Q: A tyrosine sits among small residues in a loop of the target, a Listeria/Bacterioides repeat-containing protein from Treponema. How does this minibinder meet that site?

The target sequence is MTGDDSKTIEYKLSFSANGGTGEMESITKEENEKINLPAVKFSRTGFEFLNWNTVADGSGTSYADSAEFIFNADTTLHAQWKEKKAAPSNPENPTQPQNP

The starting binder is SLKMKMMIIEVQANNLITFLKQGKLDEDVLEKMIENLMKKNYDIIKEAGSKKVFDFVLKELERIKKSMKKRGVSSKIFDKKKKEFLKAVKKLQ

Modelled complex:
């Protein structure tokens, strides 16, 4: 009496640089396992990393850097970037008309 | 399971709190995270049909608000979305 019919469901978590550079290995865990996301290893010149999102354009579910993550589906997390603000500058609108 | 639903609720709150702690606040991102959190919590409450789950959601929402206050983040958007969420949940009754 040693039959074991247990089925283990696993899900793969992948990371997309979404315009940045660098590499991050995927992670595979059993269904309903919880981890903390590894610290982001991607970078993008002129931008700061904001968070992860399940959709590249940021319309999905957001996760903070090193946030908790539950494995319940194969998921790709896309880095979300915010342009670093330049130092404050003089007025941006010179009074030059544009002619075609 | 009910235990899994409670874990999802807690993880969502922890993630928003983690985002607040990091100080990388973009108002559009914060508003979207709050919207998604409220929508997910609503769906879980509707599916569970349990006062225990609803009370836990309220506890976690309060924990988020306390974190915003601690970090000097305006709770205006959060309070608005919470009000809308509570109205929607009341209609389930």
């Amino acid at each position: 009496m040693t039959g074991d019919d247990s089925k283990t469901i696993e899900y793969k978590l992948s990371f997309s640089a979404n315009g940045g550079t660098g590499e991050m290995e995927s992670i595979t865990k059993e269904e309903n396992e919880k981890i903390n996301l590894p610290a982001v290893k991607f970078s993008r010149t002129g931008f700061e990393f904001l968070n992860w999102n399940t959709v590249a354009d940021g319309s999905g579910t957001s996760y903070a850097d090193s946030a908790e993550f539950i494995f319940n589906a194969d998921t790709t997390l896309h880095a979300q970037w915010k342009e670093k603000k330049a130092a404050p500058s003089n007025p941006e609108n010179p009074t030059q008309p544009q002619n075609p | 399971s009910l235990k899994m639903k409670m874990m999802i609720i807690e993880v969502q709150a922890n993630n928003l709190i983690t985002f607040l702690k990091q100080g990388k606040l973009d108002e559009d991102v914060l508003e979207k995270m709050i919207e998604n959190l409220m929508k997910k919590n609503y769906d879980i409450i509707k599916e569970a049909g349990s006062k225990k789950v609803f009370d836990f959601v309220l506890k976690e929402l309060e924990r988020i608000k306390k974190s915003m206050k601690k970090r000097g983040v305006s709770s205006k958007i959060f309070d608005k979305k919470k009000k809308e969420f509570l109205k929607a949940v009341k209609k389930l009754q």

A: All structures and binding outcomes here come from computation, and none is measured. The binder's first helix runs past that tyrosine, Tyr63, and over target Ala64, Glu68 and Ile70. A binder loop reaches target Leu50 and Lys82, and the second helix meets target Gly60 and Ser62. Each variant is compared with the template, the best design so far.

Q: What does p.Asn14Phe do in the binder's first helix?

A: The modelled interaction gets much weaker. Asn14 rests against target Glu68 and hydrogen-bonds to it. Phenylalanine keeps the contact but has no donor, which probably leaves the carboxylate beside a greasy ring without a partner.

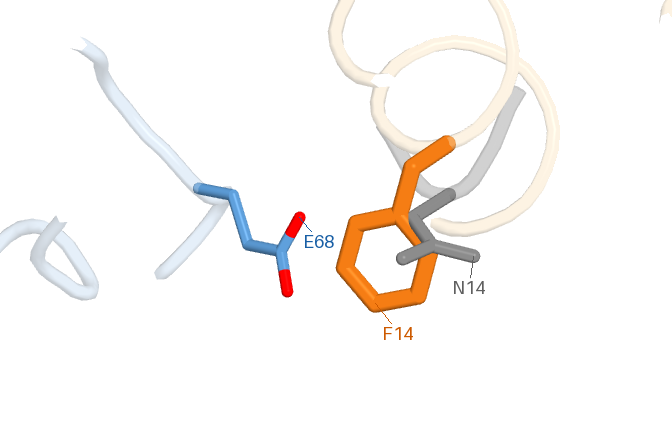
Binder swap p.Asn14Phe beside target Glu68, with the old side chain gray, the new one orange and the target residue blue. Dashes in these pictures mark polar contacts in a single prediction; some don't hold up in repeat predictions, and the text doesn't count them.

Q: And p.Thr18Phe, one turn along?

A: It is strongly disfavored by the calculation. Thr18 sits against target Ala64, whereas the ring only grazes Asp65. Binder Asn14 also loses its packing against Glu68, and binder Gln22 its bond to the Asp65 backbone, suggesting that the bulk unseats the helix.

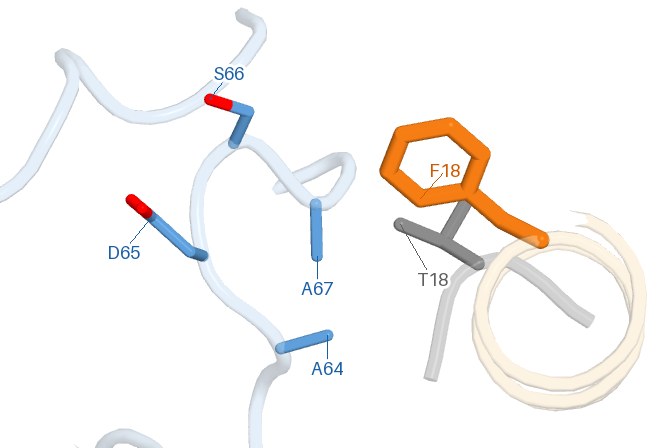
The swap p.Thr18Phe with target Ala64, Asp65, Ser66 and Ala67.

Q: How does p.Asn14Ile fare?

A: This variant is expected to be a much weaker binder. The isoleucine cannot be placed reliably, so its contacts are unknown, though its side chain could not supply the hydrogen bond to target Glu68.

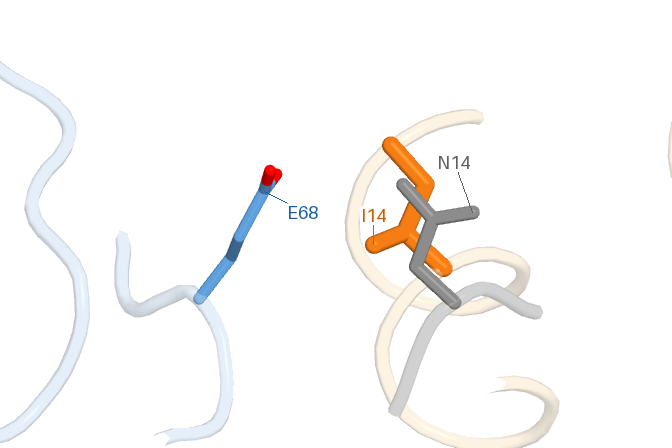
The swap p.Asn14Ile near target Glu68.

Q: What about p.Phe19His, also in the first helix?

A: The calculation strongly disfavors it. Phe19 leans on target Ala64. Histidine does too, while also reaching Asn51 and Tyr63 and bonding to the Ala64 backbone. These added contacts don't explain the result; burying a polar ring may cost more than they return.

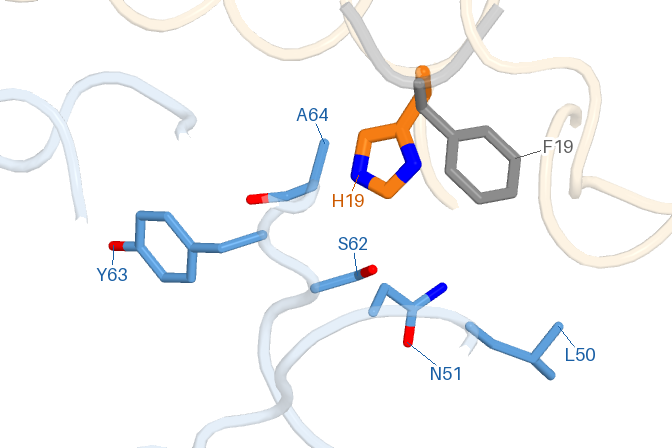
The swap p.Phe19His among target Leu50, Asn51, Ser62, Tyr63 and Ala64.

Q: What happens with p.Gln22Asp, at that helix's end?

A: The modelled interaction weakens. Gln22 hydrogen-bonds to the backbone of target Asp65, while aspartate merely brushes Leu50, and binder Asn15 loses contact with target Ala67. Aspartate is shorter and lacks an amide donor, and its charge may suit an acidic neighbor poorly.

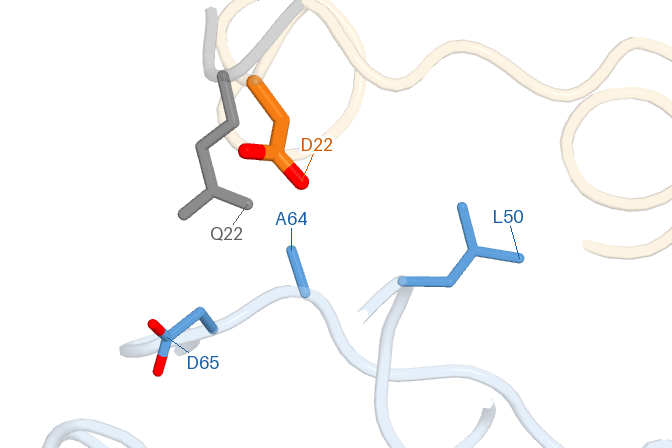
The swap p.Gln22Asp with target Leu50, Ala64 and Asp65.

Q: And p.Phe19Leu?

A: A weaker binder is expected. Leucine still meets target Ala64, and binder Lys32 gains contact with target Ser59, but Gln22 loses its backbone bond. Taken with histidine, this suggests that position 19 prefers something both large and nonpolar.

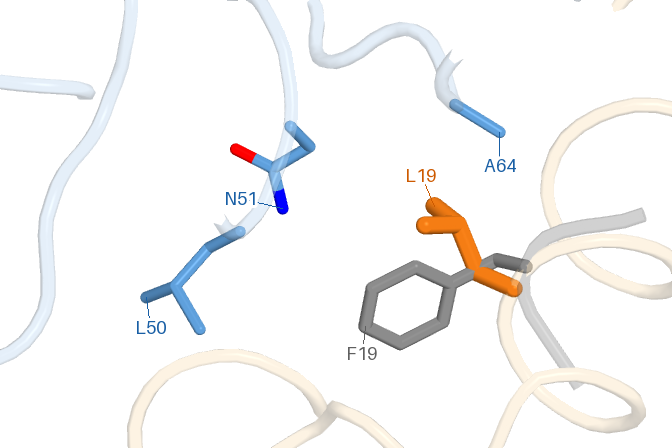
The swap p.Phe19Leu beside target Leu50, Asn51 and Ala64.

Q: What comes of p.Asn14Gln?

A: It is disfavored by the calculation. Glutamine touches target Glu68 without forming the hydrogen bond. The amide is the same, so the extra methylene probably puts it out of position.

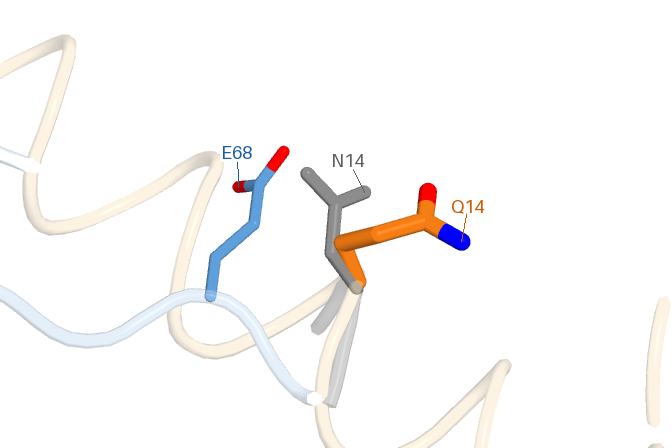
The swap p.Asn14Gln next to target Glu68.

Q: How about p.Gln22His?

A: The modelled interaction becomes far weaker. Histidine's placement is uncertain, so one can only suspect that a rigid ring fails to reproduce glutamine's bond to the target Asp65 backbone.

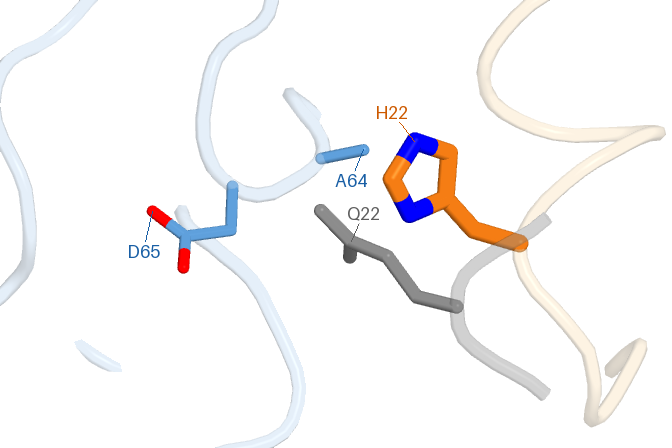
The swap p.Gln22His with target Ala64 and Asp65.

Q: What does p.Val11Ile do, earlier in the first helix?

A: It is expected to be a weaker binder. Val11 lies on the target strand bearing Glu68 and Ile70. Isoleucine keeps those contacts and adds target Lys34, while binder Asp26 settles against target Lys82. The contacts leave this result unexplained.

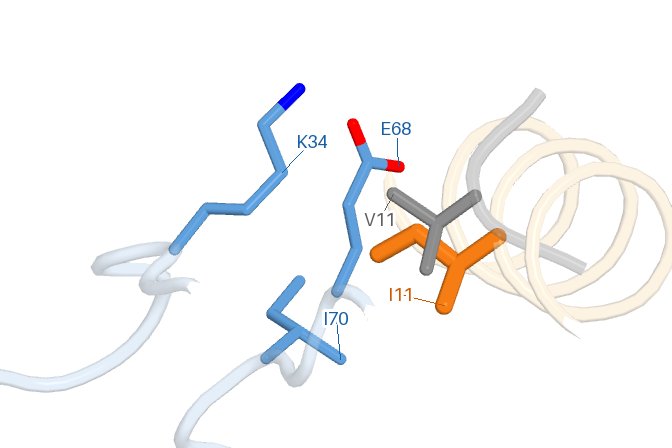
The swap p.Val11Ile against target Lys34, Glu68 and Ile70.

Q: And p.Ile8Leu, a turn earlier still?

A: The modelled interaction gets stronger, and this variant becomes the template. Both side chains only skim target Ile70, so the contacts offer no clear cause. Leucine generally suits helices better than beta-branched isoleucine, which may help.

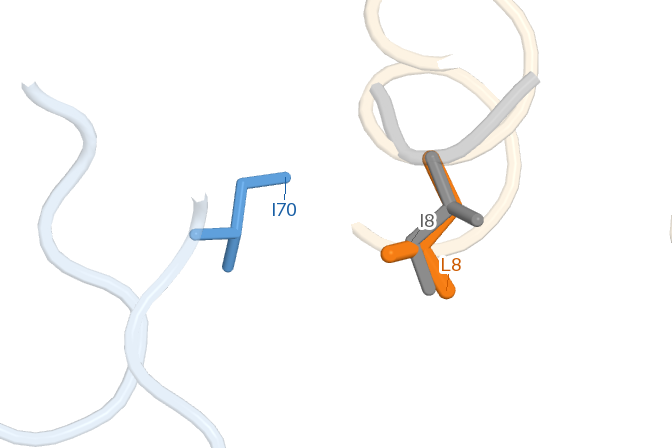
The swap p.Ile8Leu near target Ile70.

Q: With Leu8 in place, what does p.Gln22His give?

A: The calculation strongly disfavors it here too. Glutamine's bond to the target Asp65 backbone again gives way to a histidine with no dependable placement.

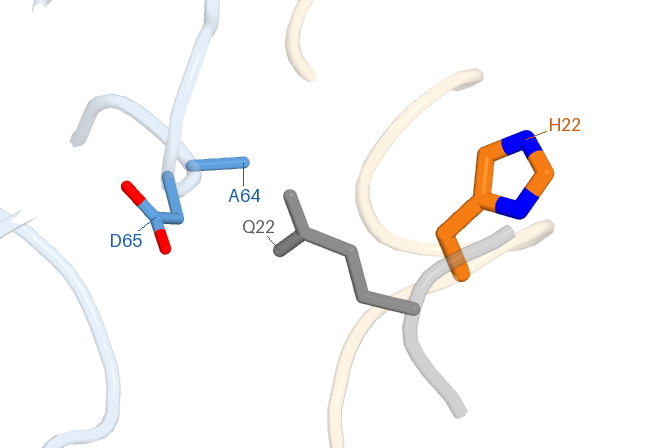
The swap p.Gln22His on the Leu8 template, with target Ala64 and Asp65.

Q: What about p.Met33Phe in the second helix?

A: It is favored by the calculation and joins Leu8 in the template. Met33 contacts only target Ser62, whereas phenylalanine spreads across Asn51, Ser62, Tyr63 and Ala64. Binder Asn36 also gains a hydrogen bond to the Ser62 backbone. A broad, rigid ring plausibly covers this patch better than a flexible chain.

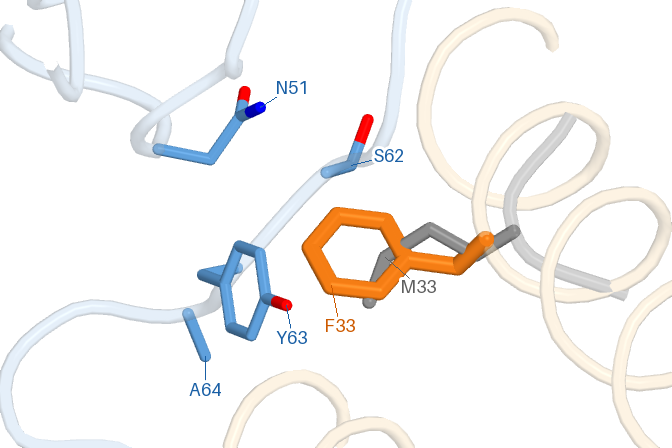
The swap p.Met33Phe among target Asn51, Ser62, Tyr63 and Ala64.

Q: And p.Asp26Glu, in the binder's loop?

A: The modelled interaction is essentially unchanged, so the template keeps Asp26. Either acid forms a salt bridge with target Lys82, and glutamate's added packing there brings no evident benefit.

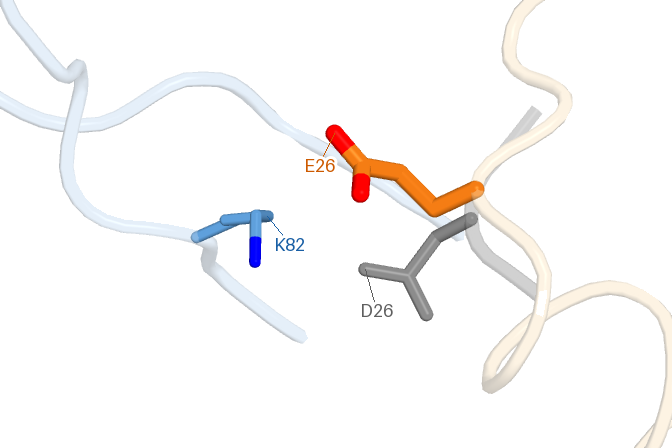
The swap p.Asp26Glu beside target Lys82.

Q: How does p.Lys32Phe fare in the second helix?

A: A much weaker binder is expected. Lys32 lightly touches target Gly58 and Ser62. The ring instead lies on Leu50 and Asn51, and binder Val29 also meets Leu50. Meanwhile, binder Asn15 loses its bond to the Ala64 backbone, and Asn36 loses its Gly60 bond and Thr61 contact. The new packing seems to pull the binder off the target loop.

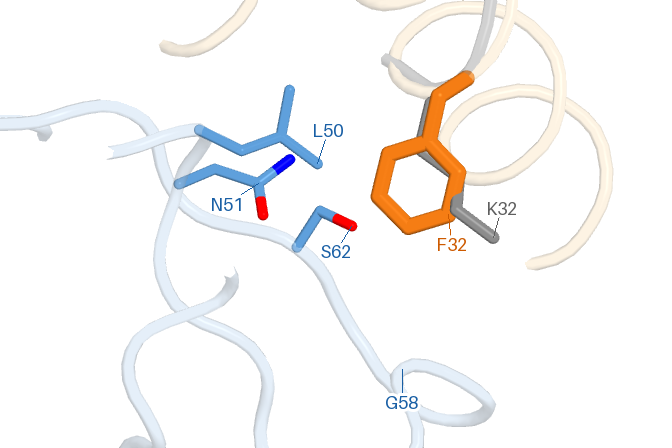
The swap p.Lys32Phe, with the old binder overlaid on the new pose, near target Leu50, Asn51, Gly58 and Ser62.

Q: What happens with p.Leu8His?

A: The modelled interaction gets weaker. In the current template Leu8 rests on target Ile70, as does histidine. However, binder Asn15 leaves target Tyr63 and the Ser62 and Ala64 backbone to bond with the Glu68 backbone, while binder Phe19 picks up target Asn51. That rearrangement may be a poor trade.

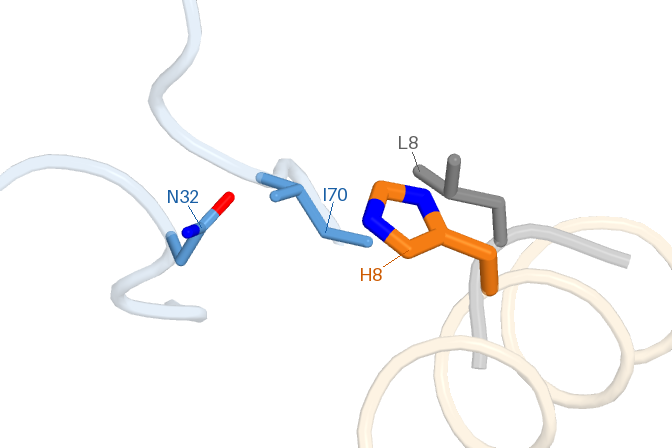
The swap p.Leu8His with target Asn32 and Ile70.

Q: And p.Leu8Arg?

A: This is heavily disfavored by the calculation. Arginine hardly reaches target Ile70, binder Phe33 loses Ala64, and binder Asn36 loses its Thr61 contact and Ser62 bond. A charged group is probably a poor match for the nonpolar Ile70.

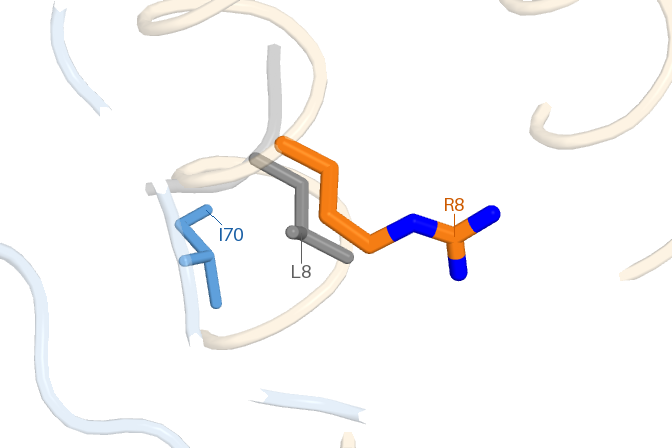
The swap p.Leu8Arg near target Ile70.

Q: What does p.Asn36Val do in the second helix?

A: The modelled interaction weakens sharply. Asn36 bonds to the backbone of target Gly60 and Ser62 and lies against Thr61. Valine's side chain cannot hydrogen-bond and only grazes Thr61, and binder Asn15 again shifts from the loop to Glu68. The amide appears to hold this helix to the loop.

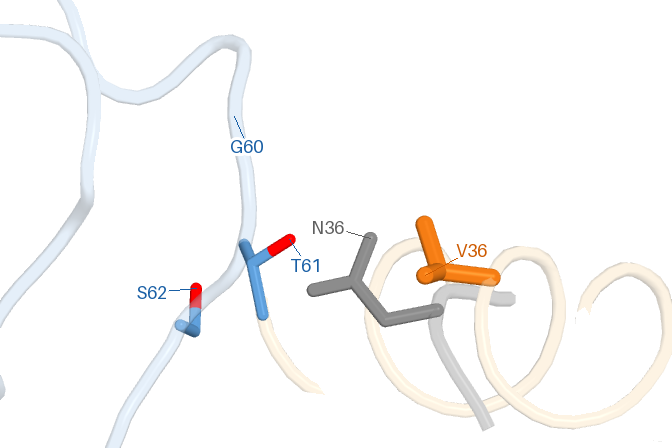
The swap p.Asn36Val beside target Gly60, Thr61 and Ser62.

Q: How about p.Asn14His?

A: The calculation disfavors it. Histidine can donate hydrogen bonds, yet here it only rests against target Glu68. As with glutamine, polarity without asparagine's geometry seems insufficient.

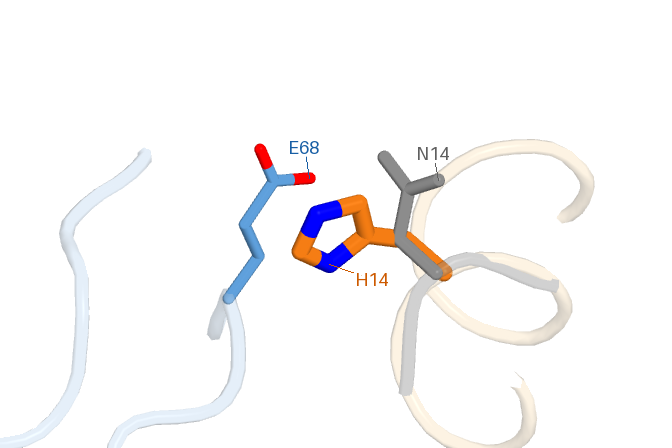
The swap p.Asn14His next to target Glu68.

Q: And p.Thr18Ile?

A: It is expected to be a far weaker binder. Threonine's packing against target Ala64 gives way to glancing contacts with Ala64, Asp65, Ala67 and Glu68, and binder Asn15 trades its loop bonds for the Glu68 backbone. Like phenylalanine, isoleucine may be too large or too greasy here.

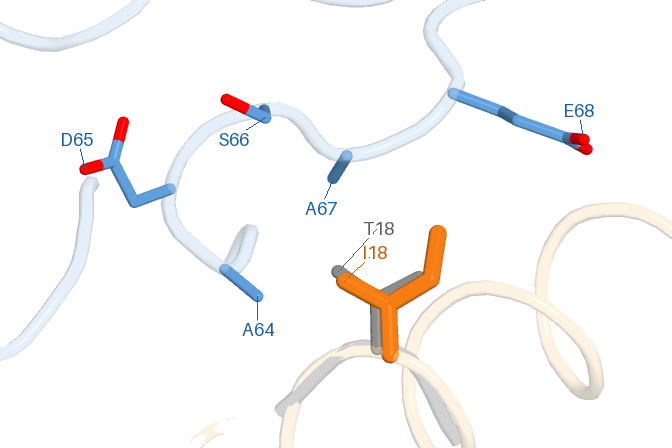
The swap p.Thr18Ile with target Ala64, Asp65, Ser66, Ala67 and Glu68.

Q: Which design comes out best overall?

A: The one carrying p.Ile8Leu/p.Met33Phe. It is expected to be a much stronger binder than the start, and its interface is predicted with confidence.

Its sequence is SLKMKMMLIEVQANNLITFLKQGKLDEDVLEKFIENLMKKNYDIIKEAGSKKVFDFVLKELERIKKSMKKRGVSSKIFDKKKKEFLKAVKKLQ

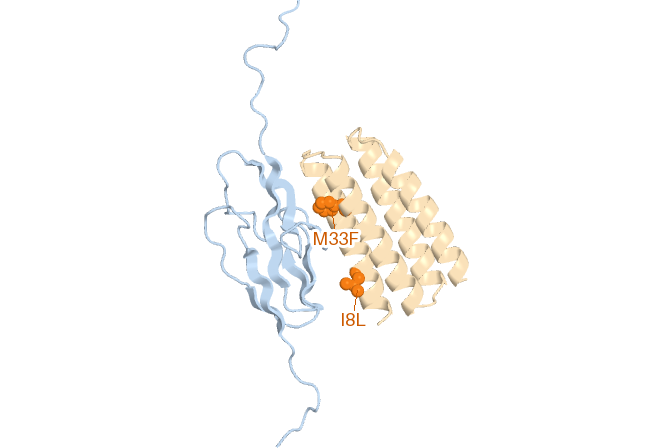
The final complex, with the target pale blue, the binder pale orange, and binder Leu8 and Phe33 as orange spheres.

Q: So what does this target want from a binder?

A: The predictions favor nonpolar cover surrounded by well-placed hydrogen bonds. Binder Phe33 spans the patch around target Tyr63, Phe19 and the small Thr18 meet Ala64, and Leu8 and Val11 lie on Ile70. Binder amides supply the bonds: Asn14 to Glu68, and Asn15, Gln22 and Asn36 to the backbone of the target loop. At binder position 26, either acid serves opposite target Lys82.

The predictions argue against replacing the amides at 14, 22 and 36, enlarging positions 11 or 18, putting polar or charged groups at 8, exchanging Phe19 for histidine or leucine, and placing phenylalanine at 32. Extra contacts alone are no guide: the added packing that the calculation favors leaves the bonds to the target loop intact.